# Side-chain swaps in a nanobody against polynucleotide kinase

The target is polynucleotide kinase, an enzyme that phosphorylates the 5′ ends of nucleic acids.

Target sequence: MSKWGGRRAARLRAATLEAYGTTCHLCGRPGADSADHLIPRALGGPDTLDNLRPAHLACNQRRGTGATGHQVTVVCGPPAAGKTTFIHEHAKPGDVVIDFDALAVALQLPGASTHDHPDGVPHVAAAARTAAIAAATGPRGRARVWLVDTQPTPKRLGSYRARGWRVVTIDPGRDVVMARMGERPPRALEAVARWYDGVEQVATPSSDPSRDW

Starting nanobody sequence: QVQLVESGGGLVQAGGSLRLSCAVSGRIFDSSVIGWFRQAPGKEREFVATILWDDDLPLYADSVKGRFTISRDTAKNMVFLQMNSLKIEDTALYYCAVNNGPTYTLTRGHSAYDYWGQGTQVTVSS

Modelled complex:
Amino acid sequence: MSKWGGRRAARLRAATLEAYGTTCHLCGRPGADSADHLIPRALGGPDTLDNLRPAHLACNQRRGTGATGHQVTVVCGPPAAGKTTFIHEHAKPGDVVIDFDALAVALQLPGASTHDHPDGVPHVAAAARTAAIAAATGPRGRARVWLVDTQPTPKRLGSYRARGWRVVTIDPGRDVVMARMGERPPRALEAVARWYDGVEQVATPSSDPSRDW
Amino acid sequence: QVQLVESGGGLVQAGGSLRLSCAVSGRIFDSSVIGWFRQAPGKEREFVATILWDDDLPLYADSVKGRFTISRDTAKNMVFLQMNSLKIEDTALYYCAVNNGPTYTLTRGHSAYDYWGQGTQVTVSS
Repeated sequence: MSKWGGRRAARLRAATLEAYGTTCHLCGRPGADSADHLIPRALGGPDTLDNLRPAHLACNQRRGTGATGHQVTVVCGPPAAGKTTFIHEHAKPGDVVIDFDALAVALQLPGASTHDHPDGVPHVAAAARTAAIAAATGPRGRARVWLVDTQPTPKRLGSYRARGWRVVTIDPGRDVVMARMGERPPRALEAVARWYDGVEQVATPSSDPSRDW
Repeated sequence: QVQLVESGGGLVQAGGSLRLSCAVSGRIFDSSVIGWFRQAPGKEREFVATILWDDDLPLYADSVKGRFTISRDTAKNMVFLQMNSLKIEDTALYYCAVNNGPTYTLTRGHSAYDYWGQGTQVTVSS
């Protein structure tokens, strides 16, 4: 089996993008710039056009041989969605969890409120979060990373995806979220509304019978 | 275009087990989310479990957590629901569904799922 690289790999990448377009076969988004083996080379997959598909370089590098290699998972979702519970159920010993509120609590005396921080704390917690992300995802970062980001802006979402980070959204539905919040101040209810009205997806057109109920 | 075919339903005594299978045909993105829903007669369709296609990251309804296990085999294009400690109230038509979109959205809302199977009946007797 010849080594994958050099002019041969470049020609096959160009041929793959010409034949199949630039839609990444791993994530479904445009802008693919590399060729990915459907059957990995490590498993005997040939370097042929019928075994190659367009992929973003970041998506391709993350995939590896047969298993996901996601170093960073960003967990999004409305307040009270269960993001922390989801992370705790799936994270393993040695994983790094980066959560603004957890950092804010760690910067205060024991017994600090998880969600109501004194005026000077949020600025420091934000700086700590930024530094933690940089350290965990930089050249020395070796652990899997779980990053909490309740409602990323479109620009920040694009940045995550450009870095090859997986963005997982936990959405139990507005009614479930509202029930979990109980009686809350208007500010908390506004945050839930902003999330659903700002991130509500257009329903996919479909003849699926389930849409009738 | 994605098609889903469920199998493995049947009659089982309370306390018993069943394993449902969902054969998926068509193109599945790594970011796809596959779930199981159920509908008892006269009731609305109810979320059971969902899982990411590219990783073993499931989310369960509280009513089945600890008793049911969702899993997938991407090499065979299969999704499974192992149902243990079955109760009479688990009796329903069970549907496999997929959100074959470019985002990793784990949701209990059935309207987010684009493609559905025909369902397989699970009946739990006392």

The site on the target spans a strand from Arg166 to Asp171, a helix carrying Phe86, Glu89 and His90, and a loop around Leu26 to Arg29. Numbering is sequential along each chain, not by an antibody scheme.

All structures and effects on binding are computed predictions, not measurements. Each step swaps nanobody residues in the baseline, the best design so far.

## Step 1: Arg27→Lys and Asp56→Thr

Arg27 in CDR1 grazes the target's His25, and Asp56 in CDR2 grazes its His90. The predicted verdict is a severely impaired binder. No reliable pose emerges, and such faint contacts do not explain why. The baseline stays.

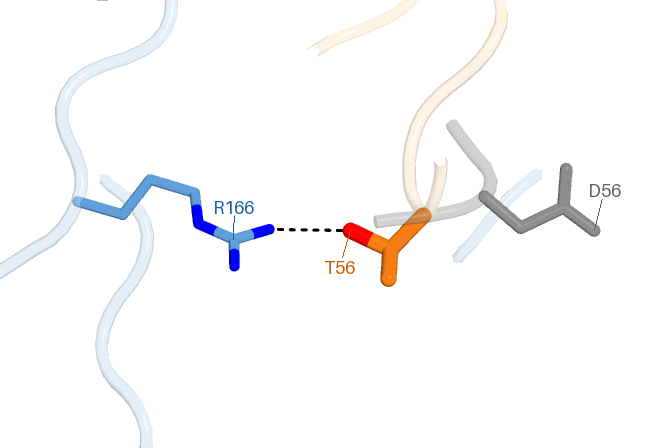
Asp56→Thr near target Arg166, with the old side chain gray, the new one orange and target residues blue. The close-ups each come from a single predicted structure, whose polar contacts are dashed; the discussion ignores those that don't recur across predictions.

## Step 2: Leu52→Val and Thr107→Ile

Leu52 in CDR2 lightly touches target Arg166 and Val168, while Thr107 in CDR3 hydrogen-bonds to the backbone of target Asp171. The computed effect on binding is strongly detrimental, with no dependable pose. Isoleucine lacks threonine's hydroxyl, a plausible cost, though the shorter valine may also matter. Neither is kept.

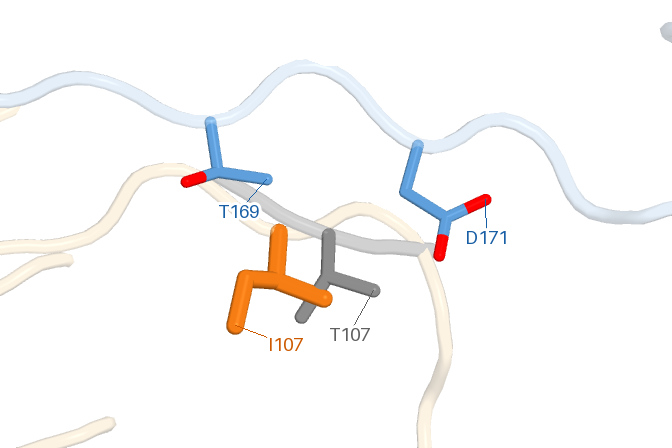
Thr107→Ile with target Thr169 and Asp171.

## Step 3: Asp30→Asn

Asp30 in CDR1 forms a backbone-to-backbone hydrogen bond with target Leu26. If tested, the variant is expected to come out about level with the baseline. Asn30 rests against Leu26 instead. Nanobody Asp55 gains contact with target Thr68, while Pro102 stops packing on target Arg29. The charge at position 30 seems dispensable, but the baseline stays.

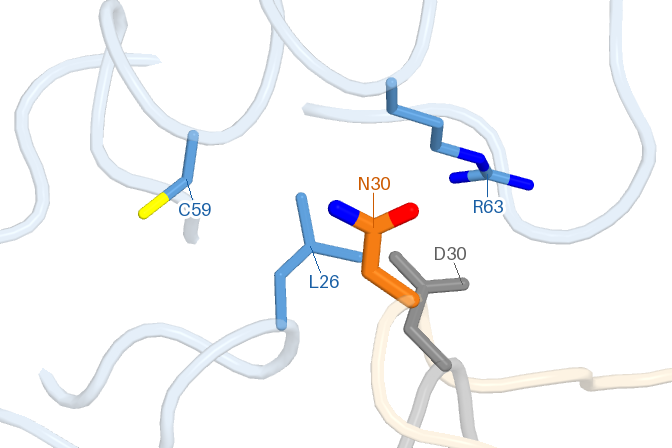
Asp30→Asn with target Leu26, Cys59 and Arg63.

## Step 4: Thr103→Ser, Tyr104→Leu and Thr105→Ser

In CDR3, Thr103 brushes target Arg161. Tyr104 lies against target Arg166, Val167 and Val168 and pairs its backbone with Thr169, on which Thr105 rests. These swaps leave a far weaker predicted binder with no credible pose. All three side chains shrink, probably covering less of the strand, but their effects cannot be separated. The baseline stays.

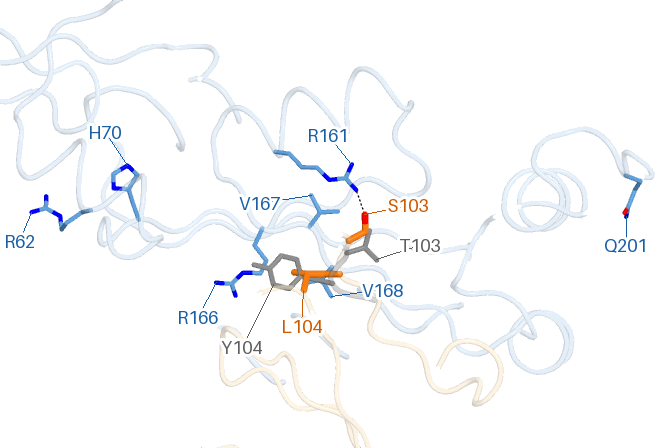
Tyr104→Leu and Thr103→Ser with target Arg161 and Arg166 to Val168.

## Step 5: Pro102→Glu

Pro102 in CDR3 sits against target Arg29 and hydrogen-bonds to it through its own backbone. In the prediction, the swap appears neutral. Glu102 finds no lasting target contact, suggesting that proline's hold on Arg29 contributes little. The baseline stays.

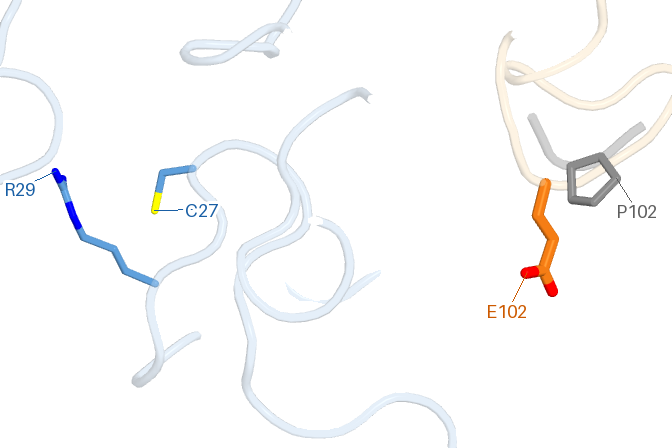
Pro102→Glu with target Cys27 and Arg29.

## Step 6: Pro58→Ala

Pro58 in CDR2 leans on target His90 and accepts a backbone hydrogen bond from it. Alanine here yields a tighter predicted binder. The hydrogen bond survives and the packing goes, so the contacts do not explain the gain. Removing proline's rigid ring may let the loop settle better. Ala58 joins the baseline.

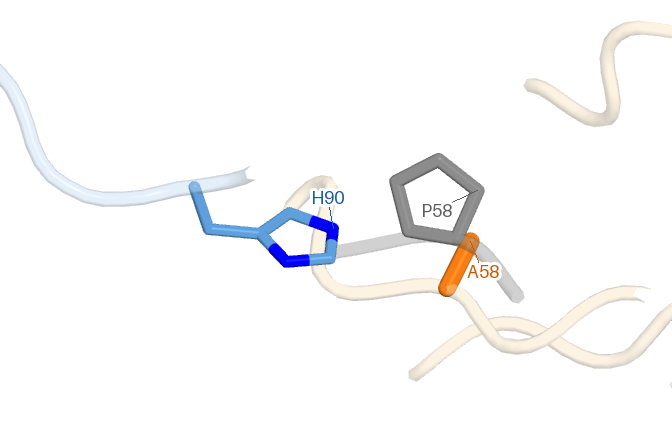
Pro58→Ala with target His90.

## Step 7: Asp55→Ser and Thr105→Val

Asp55 in CDR2 packs against target Arg166 and forms a salt bridge with it, while Thr105 rests on target Thr169. The computed verdict is a badly impaired binder. Ser55 offers Arg166 only a hydrogen bond, and Val105 scarcely reaches Thr169. The pose shifts, and nanobody Arg27 and Phe29 leave target His25. Losing the charge pair is a likely cost, though valine may share the blame. Both are dropped.

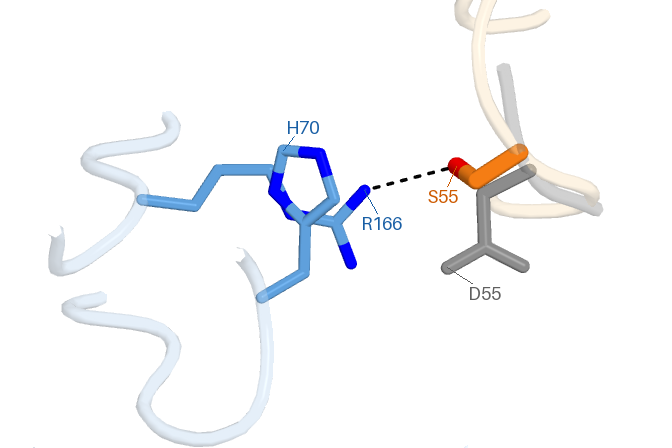
Asp55→Ser with target His70 and Arg166.

## Step 8: Asp54→Leu, Tyr104→Gln and Thr105→Gln

Asp54 in CDR2 hydrogen-bonds to target His70 and makes a salt bridge with Arg166. Tyr104 covers target Arg166 and Val168 and pairs with the backbone of Thr169, which Thr105 also touches. The modelled effect is highly detrimental, and no trustworthy pose is found. Removing both an acid and an aromatic ring probably loosens the hold around Arg166, but no swap is isolated. The baseline stays.

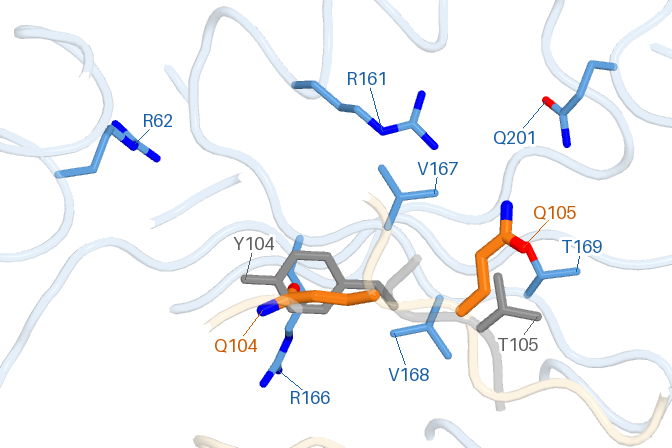
Tyr104→Gln and Thr105→Gln with target Arg161 and Arg166 to Thr169.

## Step 9: Leu106→Asn

Leu106 in CDR3 nestles against target Phe86 and Ile170, its backbone hydrogen-bonded to Thr169 and Asp171. If tested, this variant is expected to fall far behind the baseline. It has no reliable pose. Asparagine is similar in size but polar, so this patch probably needs a hydrophobic partner, which may also keep the backbone bonds aligned. Leucine stays.

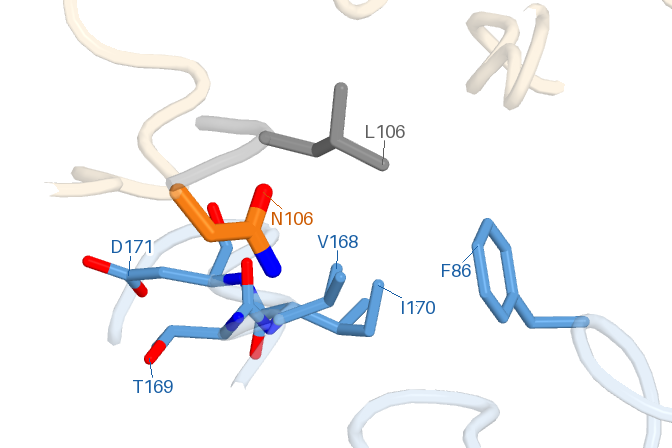
Leu106→Asn, laid onto the earlier design's pose, with target Phe86 and Val168 to Asp171.

## Step 10: Leu57→Asn and Leu106→Asp

Leu57 in CDR2 lies against target Phe86, His90 and Trp146, and Leu106 meets target Phe86 and Ile170. The swaps leave a much weaker predicted binder, again without a convincing pose. Burying a charge at position 106 is likely costly and could suffice, so Leu57's own importance remains uncertain. Both leucines stay.

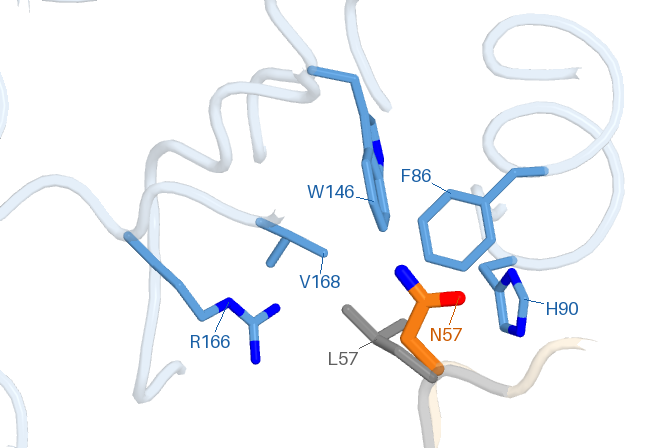
Leu57→Asn, laid onto the earlier design's pose, with target Phe86, His90 and Trp146.

## Step 11: Pro102→Glu and Gly109→Arg

Pro102 now rests on target Gly28 and Arg29, while Gly109 in CDR3 has no persistent target contact. In the model, this pair appears to boost binding greatly. Arg109 forms a salt bridge with target Asp171 and lies along Val199, whereas Glu102 just grazes Ala203. Nanobody Thr103 takes up contact with target Arg29, as Arg27 leaves target His25 and Arg108 leaves Val176.

Glu102 alone was neutral on an earlier baseline, so Arg109 is the likelier cause: its charged tip suits the acid, and its long stem suits the valine. Both swaps enter the baseline.

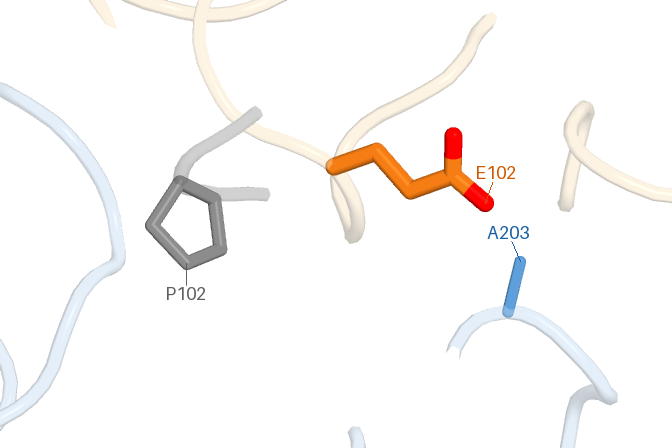
Pro102→Glu with target Ala203, the old binder laid onto the new pose.

## Step 12: Glu102→Arg

Glu102 makes only glancing contact with target Ala203. Arginine here yields a looser predicted binder. Arg102 finds no stable partner and the pose moves: nanobody Phe29 and Asp30 lose their hold on target His25 to Cys27, although Arg108 regains Val176. A positive charge near target Arg29 may be unwelcome. Glu102 stays.

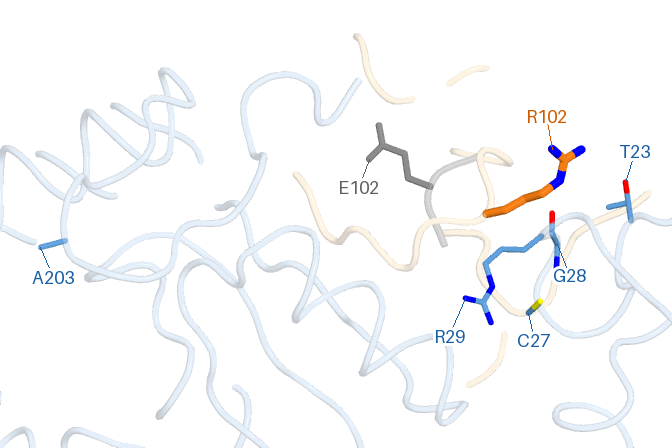
Glu102→Arg with target Cys27, Gly28, Arg29 and Ala203.

## Step 13: Arg109→Pro

Arg109 pairs with target Asp171 and packs against Val199. The predicted verdict is an impaired binder. Pro109 reaches only target Gly173, and nanobody Thr107 loses its hold on Asp171, though Leu59 gains contact with target Phe86. The result supports a real role for arginine, although proline may also distort the loop. Arg109 stays.

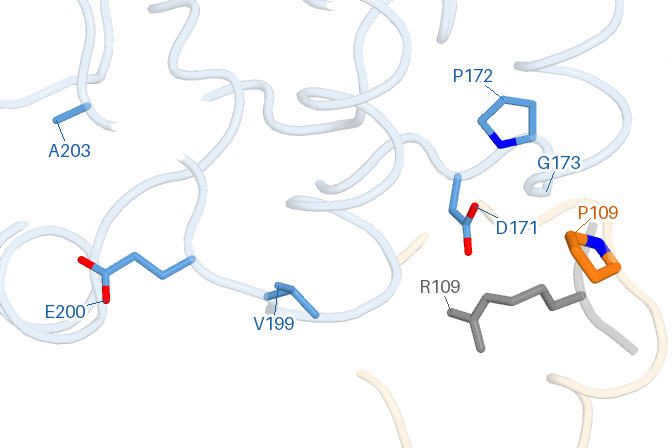
Arg109→Pro with target Asp171, Gly173 and Val199.

## Step 14: Asp30→Asn, Thr103→Glu and Arg108→Ala

Asp30 touches target Leu26 and bonds to its backbone, and Thr103 rests on target Arg29. Arg108 in CDR3 pairs its backbone with target Asp171, packs on Pro172 and Gly173, and forms a salt bridge with Asp175. The computed effect on binding is favorable.

Glu103 keeps the packing and adds salt bridges to target Arg29 and Arg161. Ala108 gives up Asp175 and Gly173 but retains the backbone bond and Pro172. Asn30 only skims Leu26, and nanobody Phe29 leaves target His25. An acid between two arginines is an appealing explanation, but neither Glu103 nor Ala108 is tried alone. All three swaps enter the baseline.

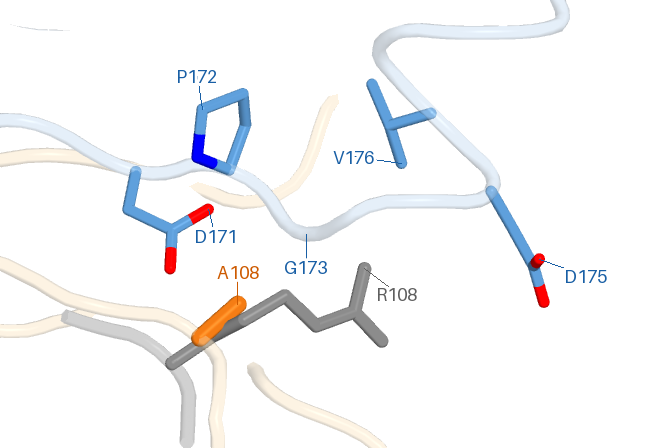
Arg108→Ala with target Asp171, Pro172, Gly173 and Asp175.

## Step 15: Tyr104→Trp

Tyr104 covers target Arg166 and Val168 and pairs its backbone with Thr169. If tested, the variant is expected to finish roughly level with the baseline. Trp104 keeps these contacts and also reaches target Arg62, while nanobody Asn30 settles against Leu26. Either flat aromatic side chain seems to suit this surface, with no evident reward for extra size. Tyr104 stays.

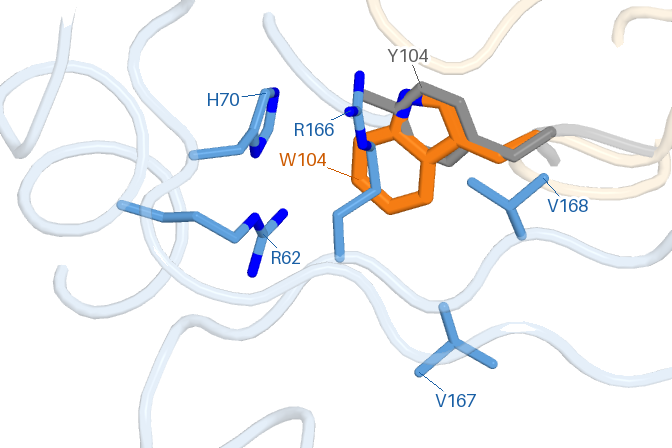
Tyr104→Trp with target Arg62, Arg166 and Val168.

## Step 16: Phe29→Tyr

Phe29 in CDR1 rests against target Gly28. The swap leaves about an equally good binder in the prediction. Tyr29 holds no consistent target contact, which suggests this edge of the interface carries little weight. Phe29 stays.

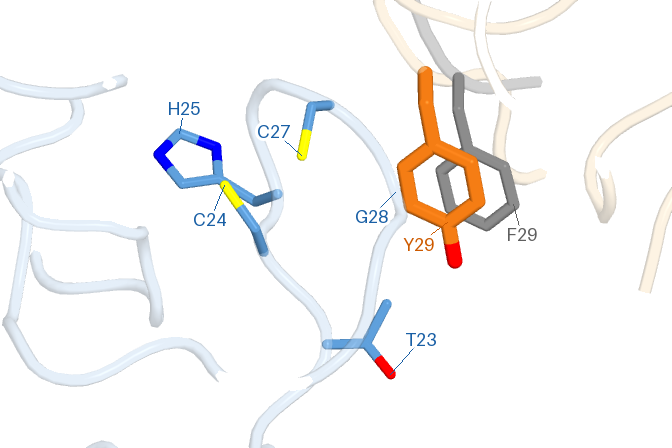
Phe29→Tyr with target His25, Cys27 and Gly28.

## Step 17: Arg27→Tyr, Thr105→Asp and Thr107→Ser

Arg27 brushes target Thr23, Thr105 rests on target Thr169, and Thr107 both packs against and hydrogen-bonds to target Asp171. As modelled, the swaps appear to compromise binding. Tyr27 has no regular contact, Asp105 hardly meets Thr169, and Ser107 keeps the hydrogen bond without the packing. Nanobody Leu106 gains contact with target Val168. A looser fit along the strand may be responsible, though no single swap can be blamed. The baseline stays.

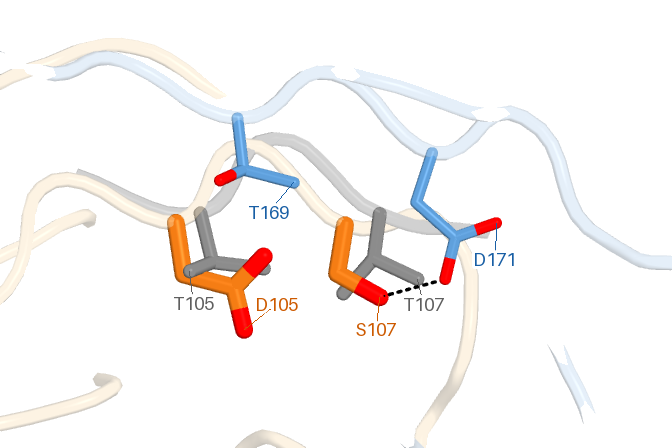
Thr107→Ser and Thr105→Asp with target Thr169 and Asp171.

## The resulting design

The best design comes from step 14 and carries Asp30→Asn, Pro58→Ala, Pro102→Glu, Thr103→Glu, Arg108→Ala and Gly109→Arg. It is predicted to bind far better than the start, with a confidently modelled interface.

Final nanobody sequence: QVQLVESGGGLVQAGGSLRLSCAVSGRIFNSSVIGWFRQAPGKEREFVATILWDDDLALYADSVKGRFTISRDTAKNMVFLQMNSLKIEDTALYYCAVNNGEEYTLTARHSAYDYWGQGTQVTVSS

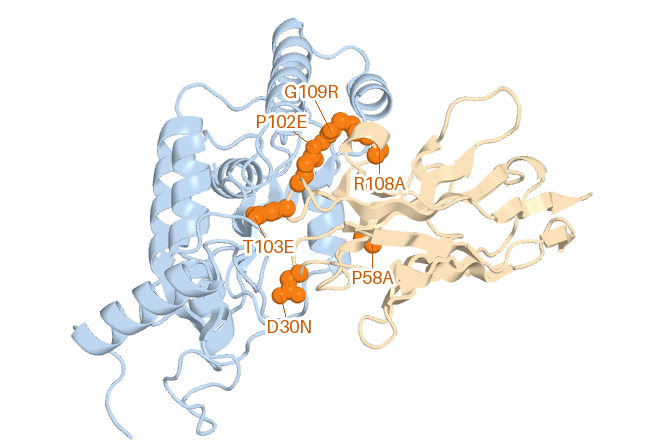
The whole final complex, with the target pale blue, the nanobody pale orange and side chains that differ from the start as orange spheres.

## What this target wants from a binder

The predictions favor a CDR3 that runs along the target's strand, with the backbone of nanobody positions 104, 106 and 108 bonded to Thr169 and Asp171. The clearest side-chain requirement is at 106, where leucine meets target Phe86 and Ile170. Position 104 accepts tyrosine or tryptophan. Threonine is the safest choice at 105 and 107, although their replacements are only seen in combination.

Around this core, the predictions favor complementary charges: arginine at 109 for target Asp171 and, on less direct evidence, glutamate at 103 for target Arg29 and Arg161 and aspartates at 54 and 55 for target Arg166. In CDR2, alanine is preferred over proline at 58, and Leu57 fits the aromatic patch around target Trp146. Positions 29 and 30 tolerate conservative swaps.

The predictions argue against polar or charged side chains at 106, arginine at 102 and proline at 109. They also discourage combined swaps that strip away the acids or the aromatic ring facing target Arg166.